The target was a carrier domain-containing protein from Paracoccaceae, possibly a single domain of it: MTKLDADQVIAWTTKYLTDFLDLPPEAFDLDAEFAALGLDSVDSVIIGGAFEETFNCEIDATLFLRNANLRSLIDDLRQSGLVA

The starting binder was an antibody Fv with a heavy chain (HC) and a light chain (LC): VH: QVQLTESGPGLVAPSQSLSITCTVSGFSLTDYKVHWVRQPPGKGLEWLVVIWWDDDKYYNSALKSRLSISKDNSKSQVFLKMNSLQTDDTAMYYCARLGNFAYWGQGTTLTVSS VL: DIELTQSPATLSVTPGDSVSLSCRASQSVSSALHWYQQKSHESPRLLIKYAFASMSGIPSRFSGSGSGTDFTLSINSVETEDFGMYFCQQSFSDAYTFGGGTKLEIK

Predicted starting complex, target first:
């Protein structure tokens, strides 16, 4: 079983969000809050679906809803065993 | 205000290579990716290639062997190069910023004819 | 690359009719499917992003739905300014694709 690489998840999420929200890459760091960047609950579900398709995995549908930023999201994925 | 403007040679002979330039304003190429899309006369849109702000590049797989893309961030220019031109490469060529908002240039026509 | 198939190729309608345009993807694109309108001699105009989200200034008669592989653009009560070409486009892959288009024309 191969766990996902945290750097890959961070890089993918950053590029996805820059495209999705039409924001420059410097708007994102591990502690930038998704809600402050303009991400709403419908958006969070859309991103979750894209994550599953990209990484060929299953995640809780609420993953992006319950995590305020990338740092929290990565910690959550580590705790669930999906990220190394 | 975001603007993209294409410029190219207009008419080119078959088998030649060309460069088409996209000049952008209202945003920095270090912040946003730029796409190239073409449209043959009376036909649909065909996506060609993208260059990301960090210089990552992705290509239409059917055309990859003939396409290259580069940019000059300081001049706000993106360059499309296409090799081995044939008559079916005749089209309107657009550069575009495609994201949460879509910004398209007015396009430049390339005619490939002997 | 992900193939997008649009149907029908042409829709001939009378103003006031309601219509649906179909876009089908060769594999799942999640919700990363967008709709453009293109009128003669103009650049494409983005109508709907991410399957259902209308762009600012788009009339409410336009709506989008779907996810995965099957997507629909609906136009309630077509107006004369609506005819032209309609394209779907996916942004799920790093390499984008467009559908072949649907021509909406007056009957």
């Amino acid at each position: 079983m191969t766990k996902l690489d945290a750097d890959q998840v961070i890089a993918w999420t950053t590029k996805y969000l820059t495209d999705f929200l039409d924001l420059p890459p410097e708007a994102f760091d591990l502690d930038a809050e998704f809600a402050a960047l303009g991400l709403d609950s419908v958006d969070s579900v859309i991103i979750g679906g894209a994550f599953e398709e990209t990484f060929n995995c299953e995640i809780d549908a609420t993953l992006f809803l319950r995590n305020a930023n990338l740092r929290s999201l990565i910690d959550d994925l580590r705790q669930s065993g999906l990220v190394a | 205000q975001v603007q993209l403007t294409e410029s190219g040679p207009g008419l080119v002979a078959p088998s030649q290579s060309l460069s088409i330039t996209c000049t952008v304003s209202g945003f920095s190429l270090t912040d946003y990716k730029v796409h190239w899309v073409r449209q043959p006369p009376g036909k649909g849109l065909e996506w060609l290639v993208v260059i990301w702000w960090d210089d990552d590049k992705y290509y239409n797989s059917a055309l990859k062997s003939r396409l290259s893309i580069s940019k000059d961030n300081s001049k706000s220019q993106v360059f499309l190069k296409m090799n081995s031109l044939q008559t079916d490469d005749t089209a309107m060529y657009y550069c575009a910023r495609l994201g949460n908002f879509a910004y398209w240039g007015q396009g430049t026509t390339l005619t490939v004819s002997s | 690359d992900i193939e997008l198939t649009q149907s029908p190729a042409t829709l001939s309608v009378t103003p006031g009719d309601s219509v649906s345009l179909s876009c089908r993807a060769s594999q799942s694109v999640s919700s990363a499917l967008h709709w453009y309108q293109q009128k003669s001699h103009e650049s494409p105009r983005l109508l709907i992003k991410y399957a259902f989200a209308s762009m600012s200034g788009i009339p409410s008669r336009f709506s989008g739905s779907g996810s995965g592989t099957d997507f629909t653009l609906s136009i309630n009560s077509v107006e004369t300014e609506d005819f032209g070409m309609y394209f779907c486009q996916q942004s799920f892959s790093d390499a984008y694709t467009f559908g072949g288009g649907t021509k909406l024309e007056i009957k």

The site took in helical residues Lys15, Tyr16, Thr18, Asp19 and Phe20, a loop from Asp22 to Pro24, then Pro25 and Glu26, and a helical face from Asp43 to Thr54. At the outset, the HC mostly covered the stretch from Lys15 to Glu26, while the LC lay against Phe20 and that second face.

I'll mark antibody residues HC or LC, numbered sequentially along each chain, and unmarked residues belong to the target. Each design was built on the baseline, meaning the best design up to that point. Every structure and every effect on binding came from computation, with nothing measured in a laboratory.

We begin with HC N100I and LC Y50V. My guess, from the prediction, is that these swaps greatly weakened binding. In the baseline, HC Asn100 in CDR-H3 rested against Asp22, and LC Tyr50 in CDR-L2 against Phe20. The variant could not be placed on the target with confidence. Isoleucine offers a carboxylate no polar partner, and valine has much less reach than tyrosine, so either might have been responsible.

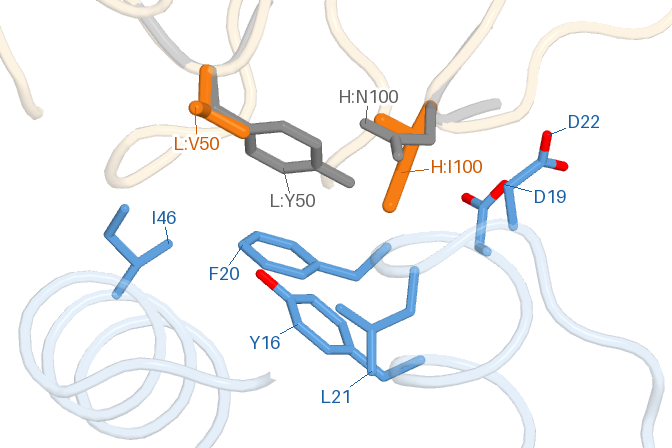
HC N100I and LC Y50V are overlaid on the earlier pose near target Phe20 and Asp22, with old side chains gray, new ones orange and target residues blue. Each close-up shows one of several predicted models, with close polar atoms joined by dashes; the text counts only contacts that most of the models share.

HC R97G with LC S30R on the target: a probable impairment, and a large one. HC Arg97 in CDR-H3 had formed a salt bridge with Asp22, while LC Ser30 in CDR-L1 only grazed Ile46, Gly49 and Ala50. No reliable pose emerged. Glycine cannot supply that salt bridge, and arginine may have been too bulky beside the helix, but the two effects could not be separated.

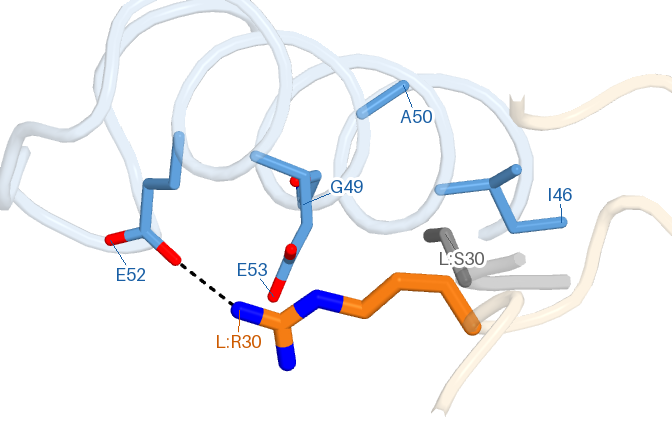
LC S30R is shown with target Ile46, Gly49, Ala50 and Glu53.

With LC F52P, the predicted interaction gained strength over the baseline. LC Phe52 in CDR-L2 had leaned on Val42 and Ile46, whereas the proline made no consistent contact. Elsewhere, HC Asn100 picked up a hydrogen bond to the backbone of Leu21. Perhaps the smaller, more rigid residue let the antibody settle differently, though the contacts don't fully explain the gain. This design became the baseline.

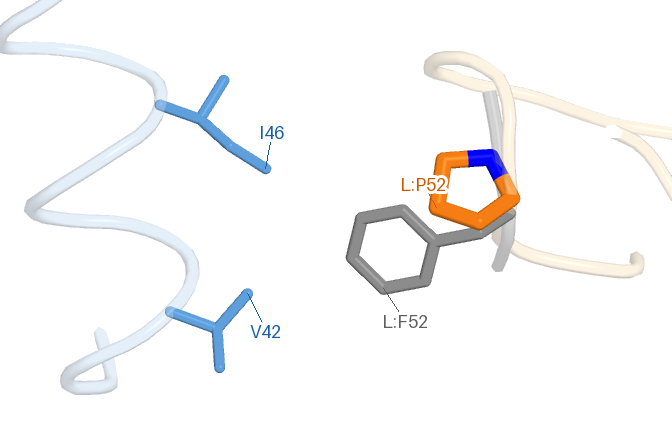
LC F52P is shown with target Val42 and Ile46.

The binder carrying HC N100G and HC F101K was predicted to underperform the baseline by a wide margin. HC Asn100 had been bonded to the Leu21 backbone and resting on Asp22, which HC Phe101 just brushed. With both CDR-H3 residues changed, there was no trustworthy pose. A lysine near an aspartate sounds attractive, but the ring it replaced may have been supporting the loop itself.

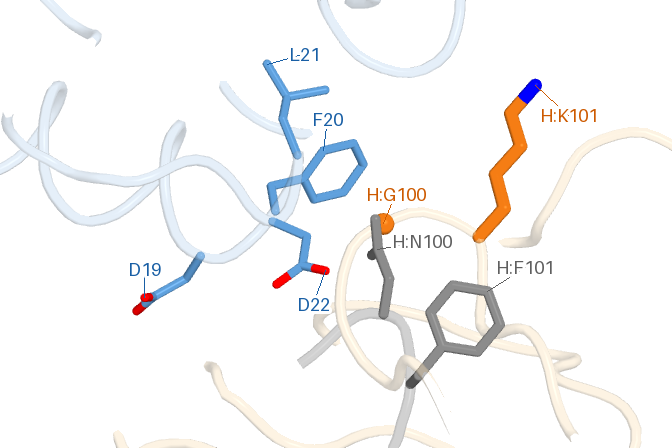
HC N100G and HC F101K are shown with target Asp19, Phe20, Leu21 and Asp22.

The outcome of HC W53D with LC Y50L was a sharply destabilized complex in the model. HC Trp53 in CDR-H2 had lain against Lys15 and Pro25, and LC Tyr50 against Phe20. The variant found no convincing placement. Aspartate might in principle pair with Lys15, but it cannot cover a lysine's carbon chain and a proline as tryptophan does. With a ring removed from each chain, I can't apportion the loss.

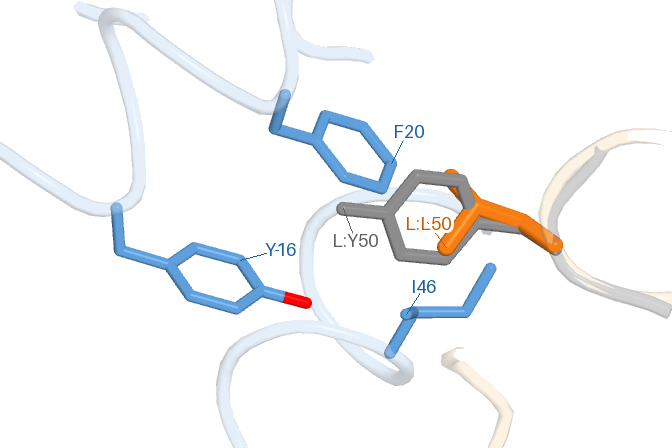
LC Y50L is overlaid on the earlier pose with target Tyr16, Phe20 and Ile46.

Next came LC S30A with LC A32N, and this variant was predicted to bind far more strongly than the baseline. In CDR-L1, LC Ala30 only skimmed the helix around Ala50, much as the serine had. LC Ala32 had made no lasting contact, but LC Asn32 both lay against Tyr16 and hydrogen-bonded to it. HC Asn100 traded its Leu21 bond for a backbone-to-backbone bond with Asp19 and gained contact with Phe20, and HC Phe101 settled onto Asp22.

An amide long enough to reach the tyrosine's hydroxyl is a plausible explanation, although neither swap was tried alone. Both were carried forward.

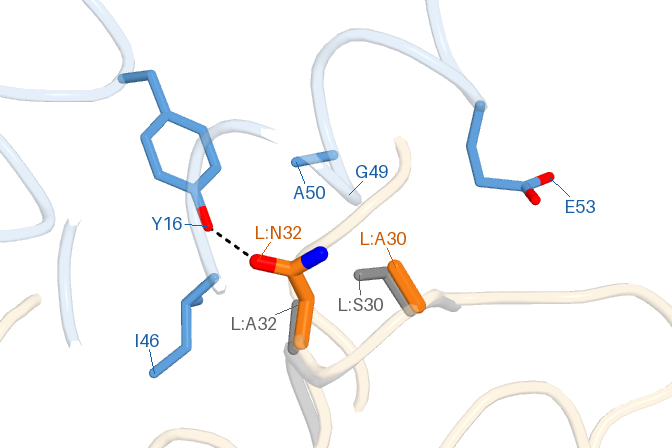
LC S30A and LC A32N are shown with target Tyr16, Gly49, Ala50 and Glu53.

For HC N100G with LC A53M, my reading of the prediction is that the pair strengthened binding. HC Gly100 gave up the asparagine's contacts with Phe20 and Asp22 but kept the bond to Asp19, which needs only backbone. In CDR-L2, LC Ala53 had made no stable contact, while LC Met53 reached both Phe20 and Ile46, a hydrophobic pair well suited to a flexible, nonpolar side chain. LC Ala30 also came to rest on Glu53.

Both swaps joined the baseline, and they share the credit. Since glycine was accommodated here, HC F101K looks the likelier cause of the earlier loss, though the background had changed.

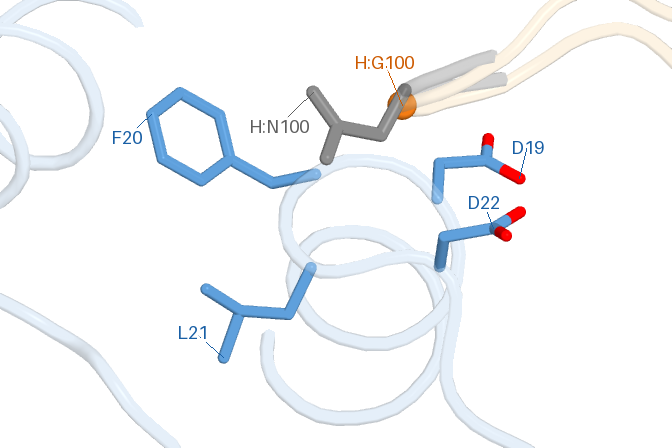
HC N100G is shown with target Asp19, Phe20, Leu21 and Asp22.

LC A30L with LC F92W on the target: a probable impairment. LC Leu30 kept the alanine's contact with Glu53 and added Ala50. In CDR-L3, LC Phe92 had touched Glu53 and Thr54, and the tryptophan touched Ala50 and Glu53. Meanwhile, LC Ser28 lost a hydrogen bond to Glu53, and both LC Tyr50 and LC Met53 lost hold of Ile46. The added bulk may have propped the light chain away from the helix.

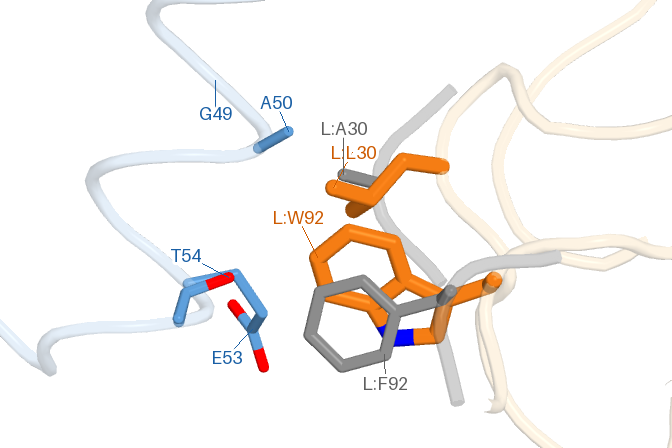
LC F92W and LC A30L are shown with target Gly49, Ala50, Glu53 and Thr54.

The interaction made by the HC D56E and LC S31M variant kept about the strength of the baseline, as modelled. HC Glu56 in CDR-H2 formed the same salt bridge with Lys15 as the aspartate, and LC Met31 in CDR-L1 met Ile46 as the serine had. Both positions seemed to have room for a longer side chain, but neither found a new partner. The baseline stayed as it was.

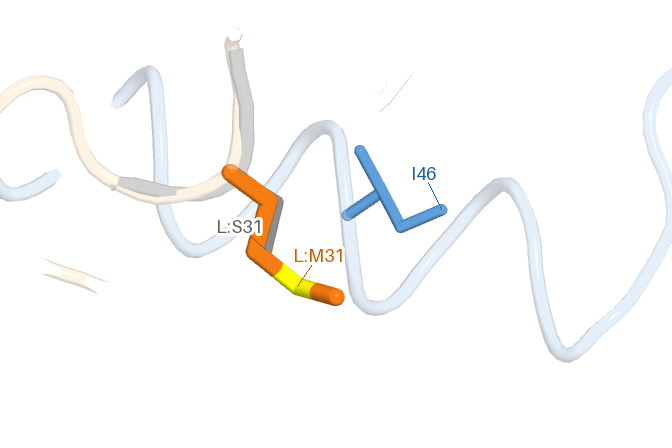
LC S31M is shown with target Ile46.

Now take the binder carrying HC W52E and HC F101R, which fell far short of the baseline in predicted binding. HC Trp52 in CDR-H2 had rested on Lys15, and the glutamate formed a salt bridge there. HC Arg101 kept the phenylalanine's contact with Asp22 and added a salt bridge too.

But look at the neighbors. HC Asp54 lost its own bridge to Lys15, HC Tyr32 lost its bond to the Asp22 backbone, and HC Trp53 left Thr18. HC Lys33 also ended up close to the like charge of Lys15. I infer that the new charge pairs, along with small gains at Pro24 and Ala50, could not make up for the missing rings and the disturbed network.

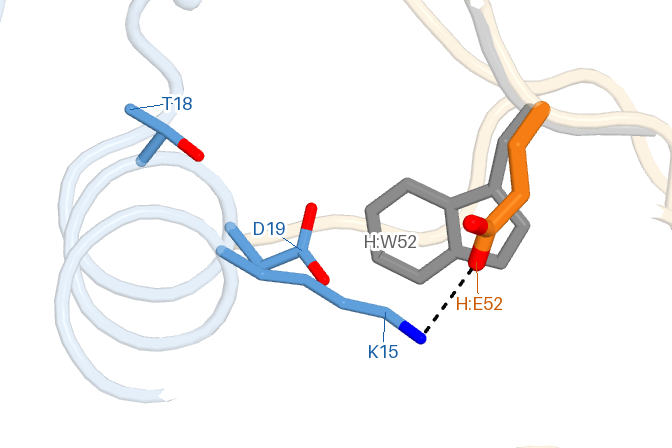
HC W52E is shown with target Lys15, Thr18 and Asp19.

HC D31F with LC Y50I had the computed outcome of greatly destabilizing the complex. HC Asp31 in CDR-H1 had touched Pro24 while sitting near the like-charged Glu26, and LC Tyr50 had spanned Phe20 and Ile46. No dependable pose was found. Removing a repulsion might have helped, but any benefit could have been masked by the loss of the tyrosine, so this said little about HC position 31.

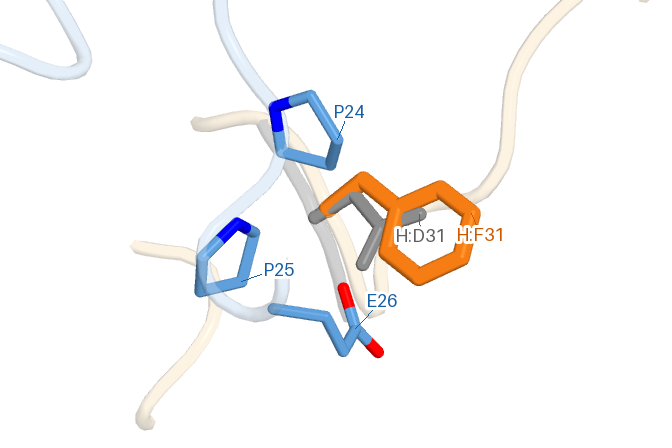
HC D31F is shown with target Pro24, Pro25 and Glu26.

When HC Y32D and LC A30V were assessed together, the variant was expected to bind far less strongly than the baseline. HC Tyr32 in CDR-H1 had hydrogen-bonded to the Asp22 backbone while lying against Asp22 and Leu23, and LC Ala30 had sat on Glu53. The model could not settle on a pose. Aspartate lacks the tyrosine's reach and brings negative charge toward an acidic loop, and the branched valine may have added crowding.

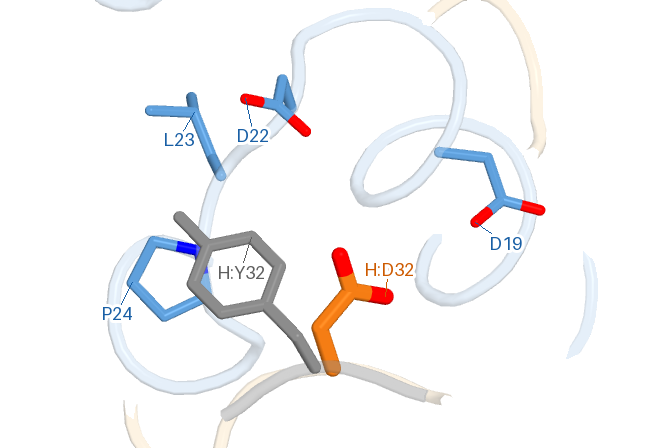
HC Y32D is overlaid on the earlier pose with target Asp19, Asp22, Leu23 and Pro24.

My guess for HC Y32I with HC K33Y, again from the prediction, is that they weakened binding severely. HC Ile32 retained none of the tyrosine's contacts with Asp22 and Leu23. Next door, HC Lys33 had formed a salt bridge with Asp19, and HC Tyr33 managed only a hydrogen bond to it. LC Ser28 also lost its bond to Glu53. CDR-H1 appeared to have loosened two grips at once.

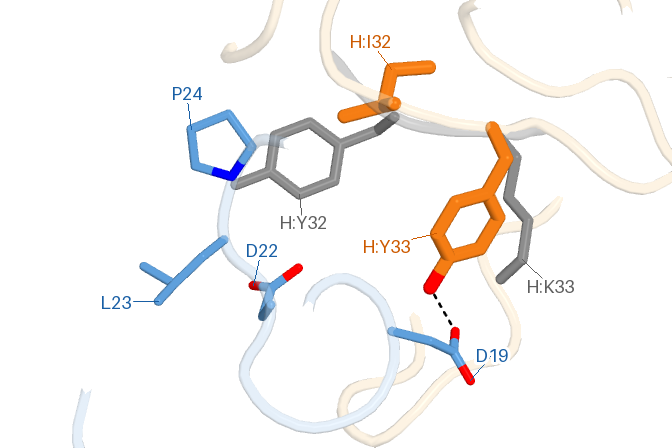
HC Y32I and HC K33Y are shown with target Asp19, Asp22, Leu23 and Pro24.

LC S28Y with LC Y50G on the target: probably a major impairment. In CDR-L1, LC Tyr28 lay against Glu53 without the serine's hydrogen bond. LC Gly50 lost the tyrosine's contacts with Phe20 and Ile46, LC Met53 came away from both as well, and LC Ala30 left Glu53. New contacts from LC Phe92 to Ala50 and from LC Tyr96 to Asp19 evidently did not compensate. The ring at LC position 50 may have been organizing the packing around it.

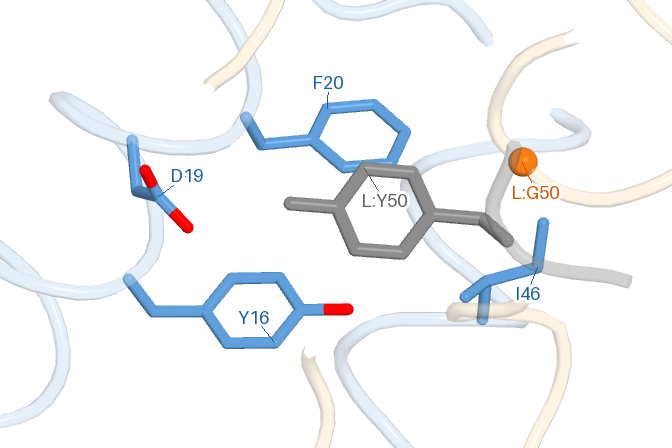
LC Y50G is shown with target Tyr16, Asp19, Phe20 and Ile46.

The modelled interaction of the HC G100D and LC Y50W variant lost a great deal of strength against the baseline. HC Gly100 had been bonded backbone to backbone with Asp19, and LC Tyr50 had covered Phe20 and Ile46. The variant's placement was too uncertain to read contacts from. The new aspartate may have been repelled by Asp19 and Asp22, and tryptophan, though aromatic, may have been too large for the tyrosine's space.

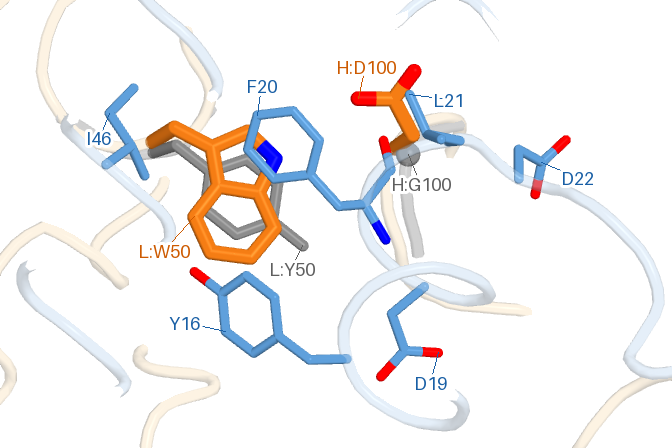
HC G100D and LC Y50W are overlaid on the earlier pose with target Asp19, Phe20, Asp22 and Ile46.

Carrying HC K33E alone, the binder was predicted to perform far below the baseline. HC Lys33 had paired with Asp19, and with its charge reversed no credible pose remained. This single swap accounted for the loss, most likely by turning an attraction into a repulsion. Together with the tyrosine tried earlier, it suggested that Asp19 wanted a positive partner.

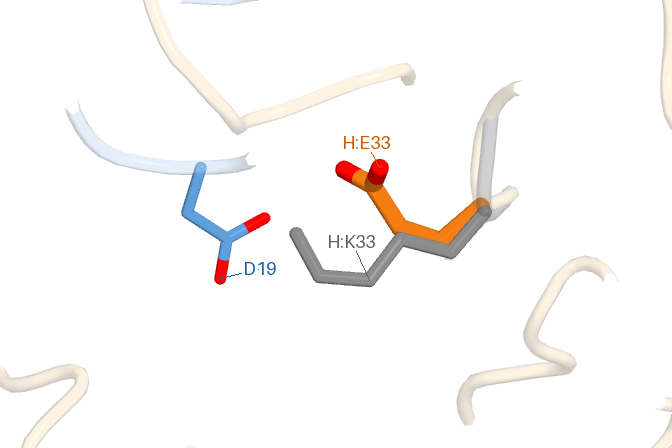
HC K33E is overlaid on the earlier pose with target Asp19.

The outcome of LC Y50M was a predicted complex much less stable than the baseline. LC Met50 still touched Phe20 but missed Ile46, which the tyrosine had also reached, and LC Ala30 slipped off Glu53. Here the position was changed by itself, and a hydrophobic side chain was not enough. Every design that replaced this tyrosine, whether with something smaller or larger, fared far worse, which suggests that its particular size and flat shape mattered.

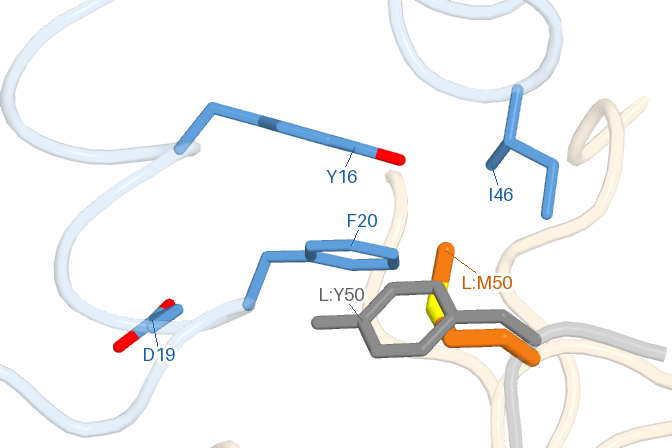
LC Y50M is shown with target Tyr16, Asp19, Phe20 and Ile46.

The best design overall therefore carried HC N100G together with LC S30A, A32N, F52P and A53M. It was predicted to bind far better than the starting antibody, with a confidently modelled interface.

Its sequence was: VH: QVQLTESGPGLVAPSQSLSITCTVSGFSLTDYKVHWVRQPPGKGLEWLVVIWWDDDKYYNSALKSRLSISKDNSKSQVFLKMNSLQTDDTAMYYCARLGGFAYWGQGTTLTVSS VL: DIELTQSPATLSVTPGDSVSLSCRASQSVASNLHWYQQKSHESPRLLIKYAPMSMSGIPSRFSGSGSGTDFTLSINSVETEDFGMYFCQQSFSDAYTFGGGTKLEIK

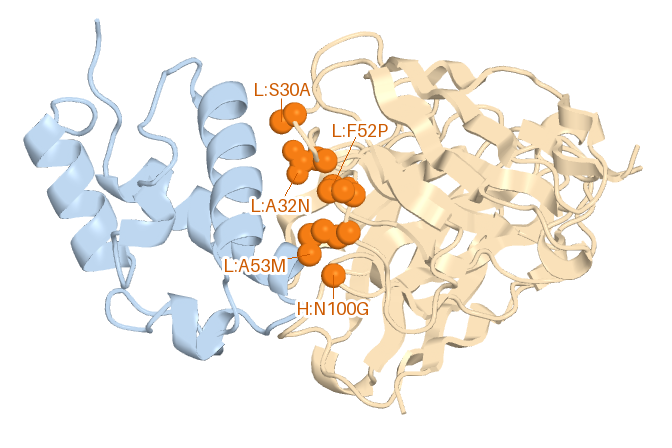
The whole final complex is shown with the target pale blue, the binder pale orange and the side chains that differ from the start as orange spheres.

So what did this target want from a binder? On the heavy chain, the predictions favored complementary charges set among aromatic rings. HC Lys33 paired with Asp19, HC Arg97 with Asp22, and HC Asp54 and Asp56 with Lys15, with glutamate apparently acceptable at HC position 56. HC Trp52 and Trp53 covered Lys15, while HC Tyr32 and Phe101 lay against Asp22. Glycine sufficed at HC position 100, where the backbone did the bonding.

On the light chain, they favored LC Tyr50 and a flexible, nonpolar LC Met53 over Phe20 and Ile46, an amide at LC position 32 for Tyr16, and proline over phenylalanine at LC position 52. Around Glu53, they favored the small LC Ser28 and Ala30 beside LC Phe92.

The clearest things to avoid, each shown by a single swap, were a negative charge at HC position 33 and giving up LC Tyr50, even for methionine. More tentatively, because the evidence came from paired swaps, the predictions argued against adding bulk near Ala50 and Glu53, removing HC Arg97 or Tyr32, and trading the heavy chain's aromatic rings for extra charges.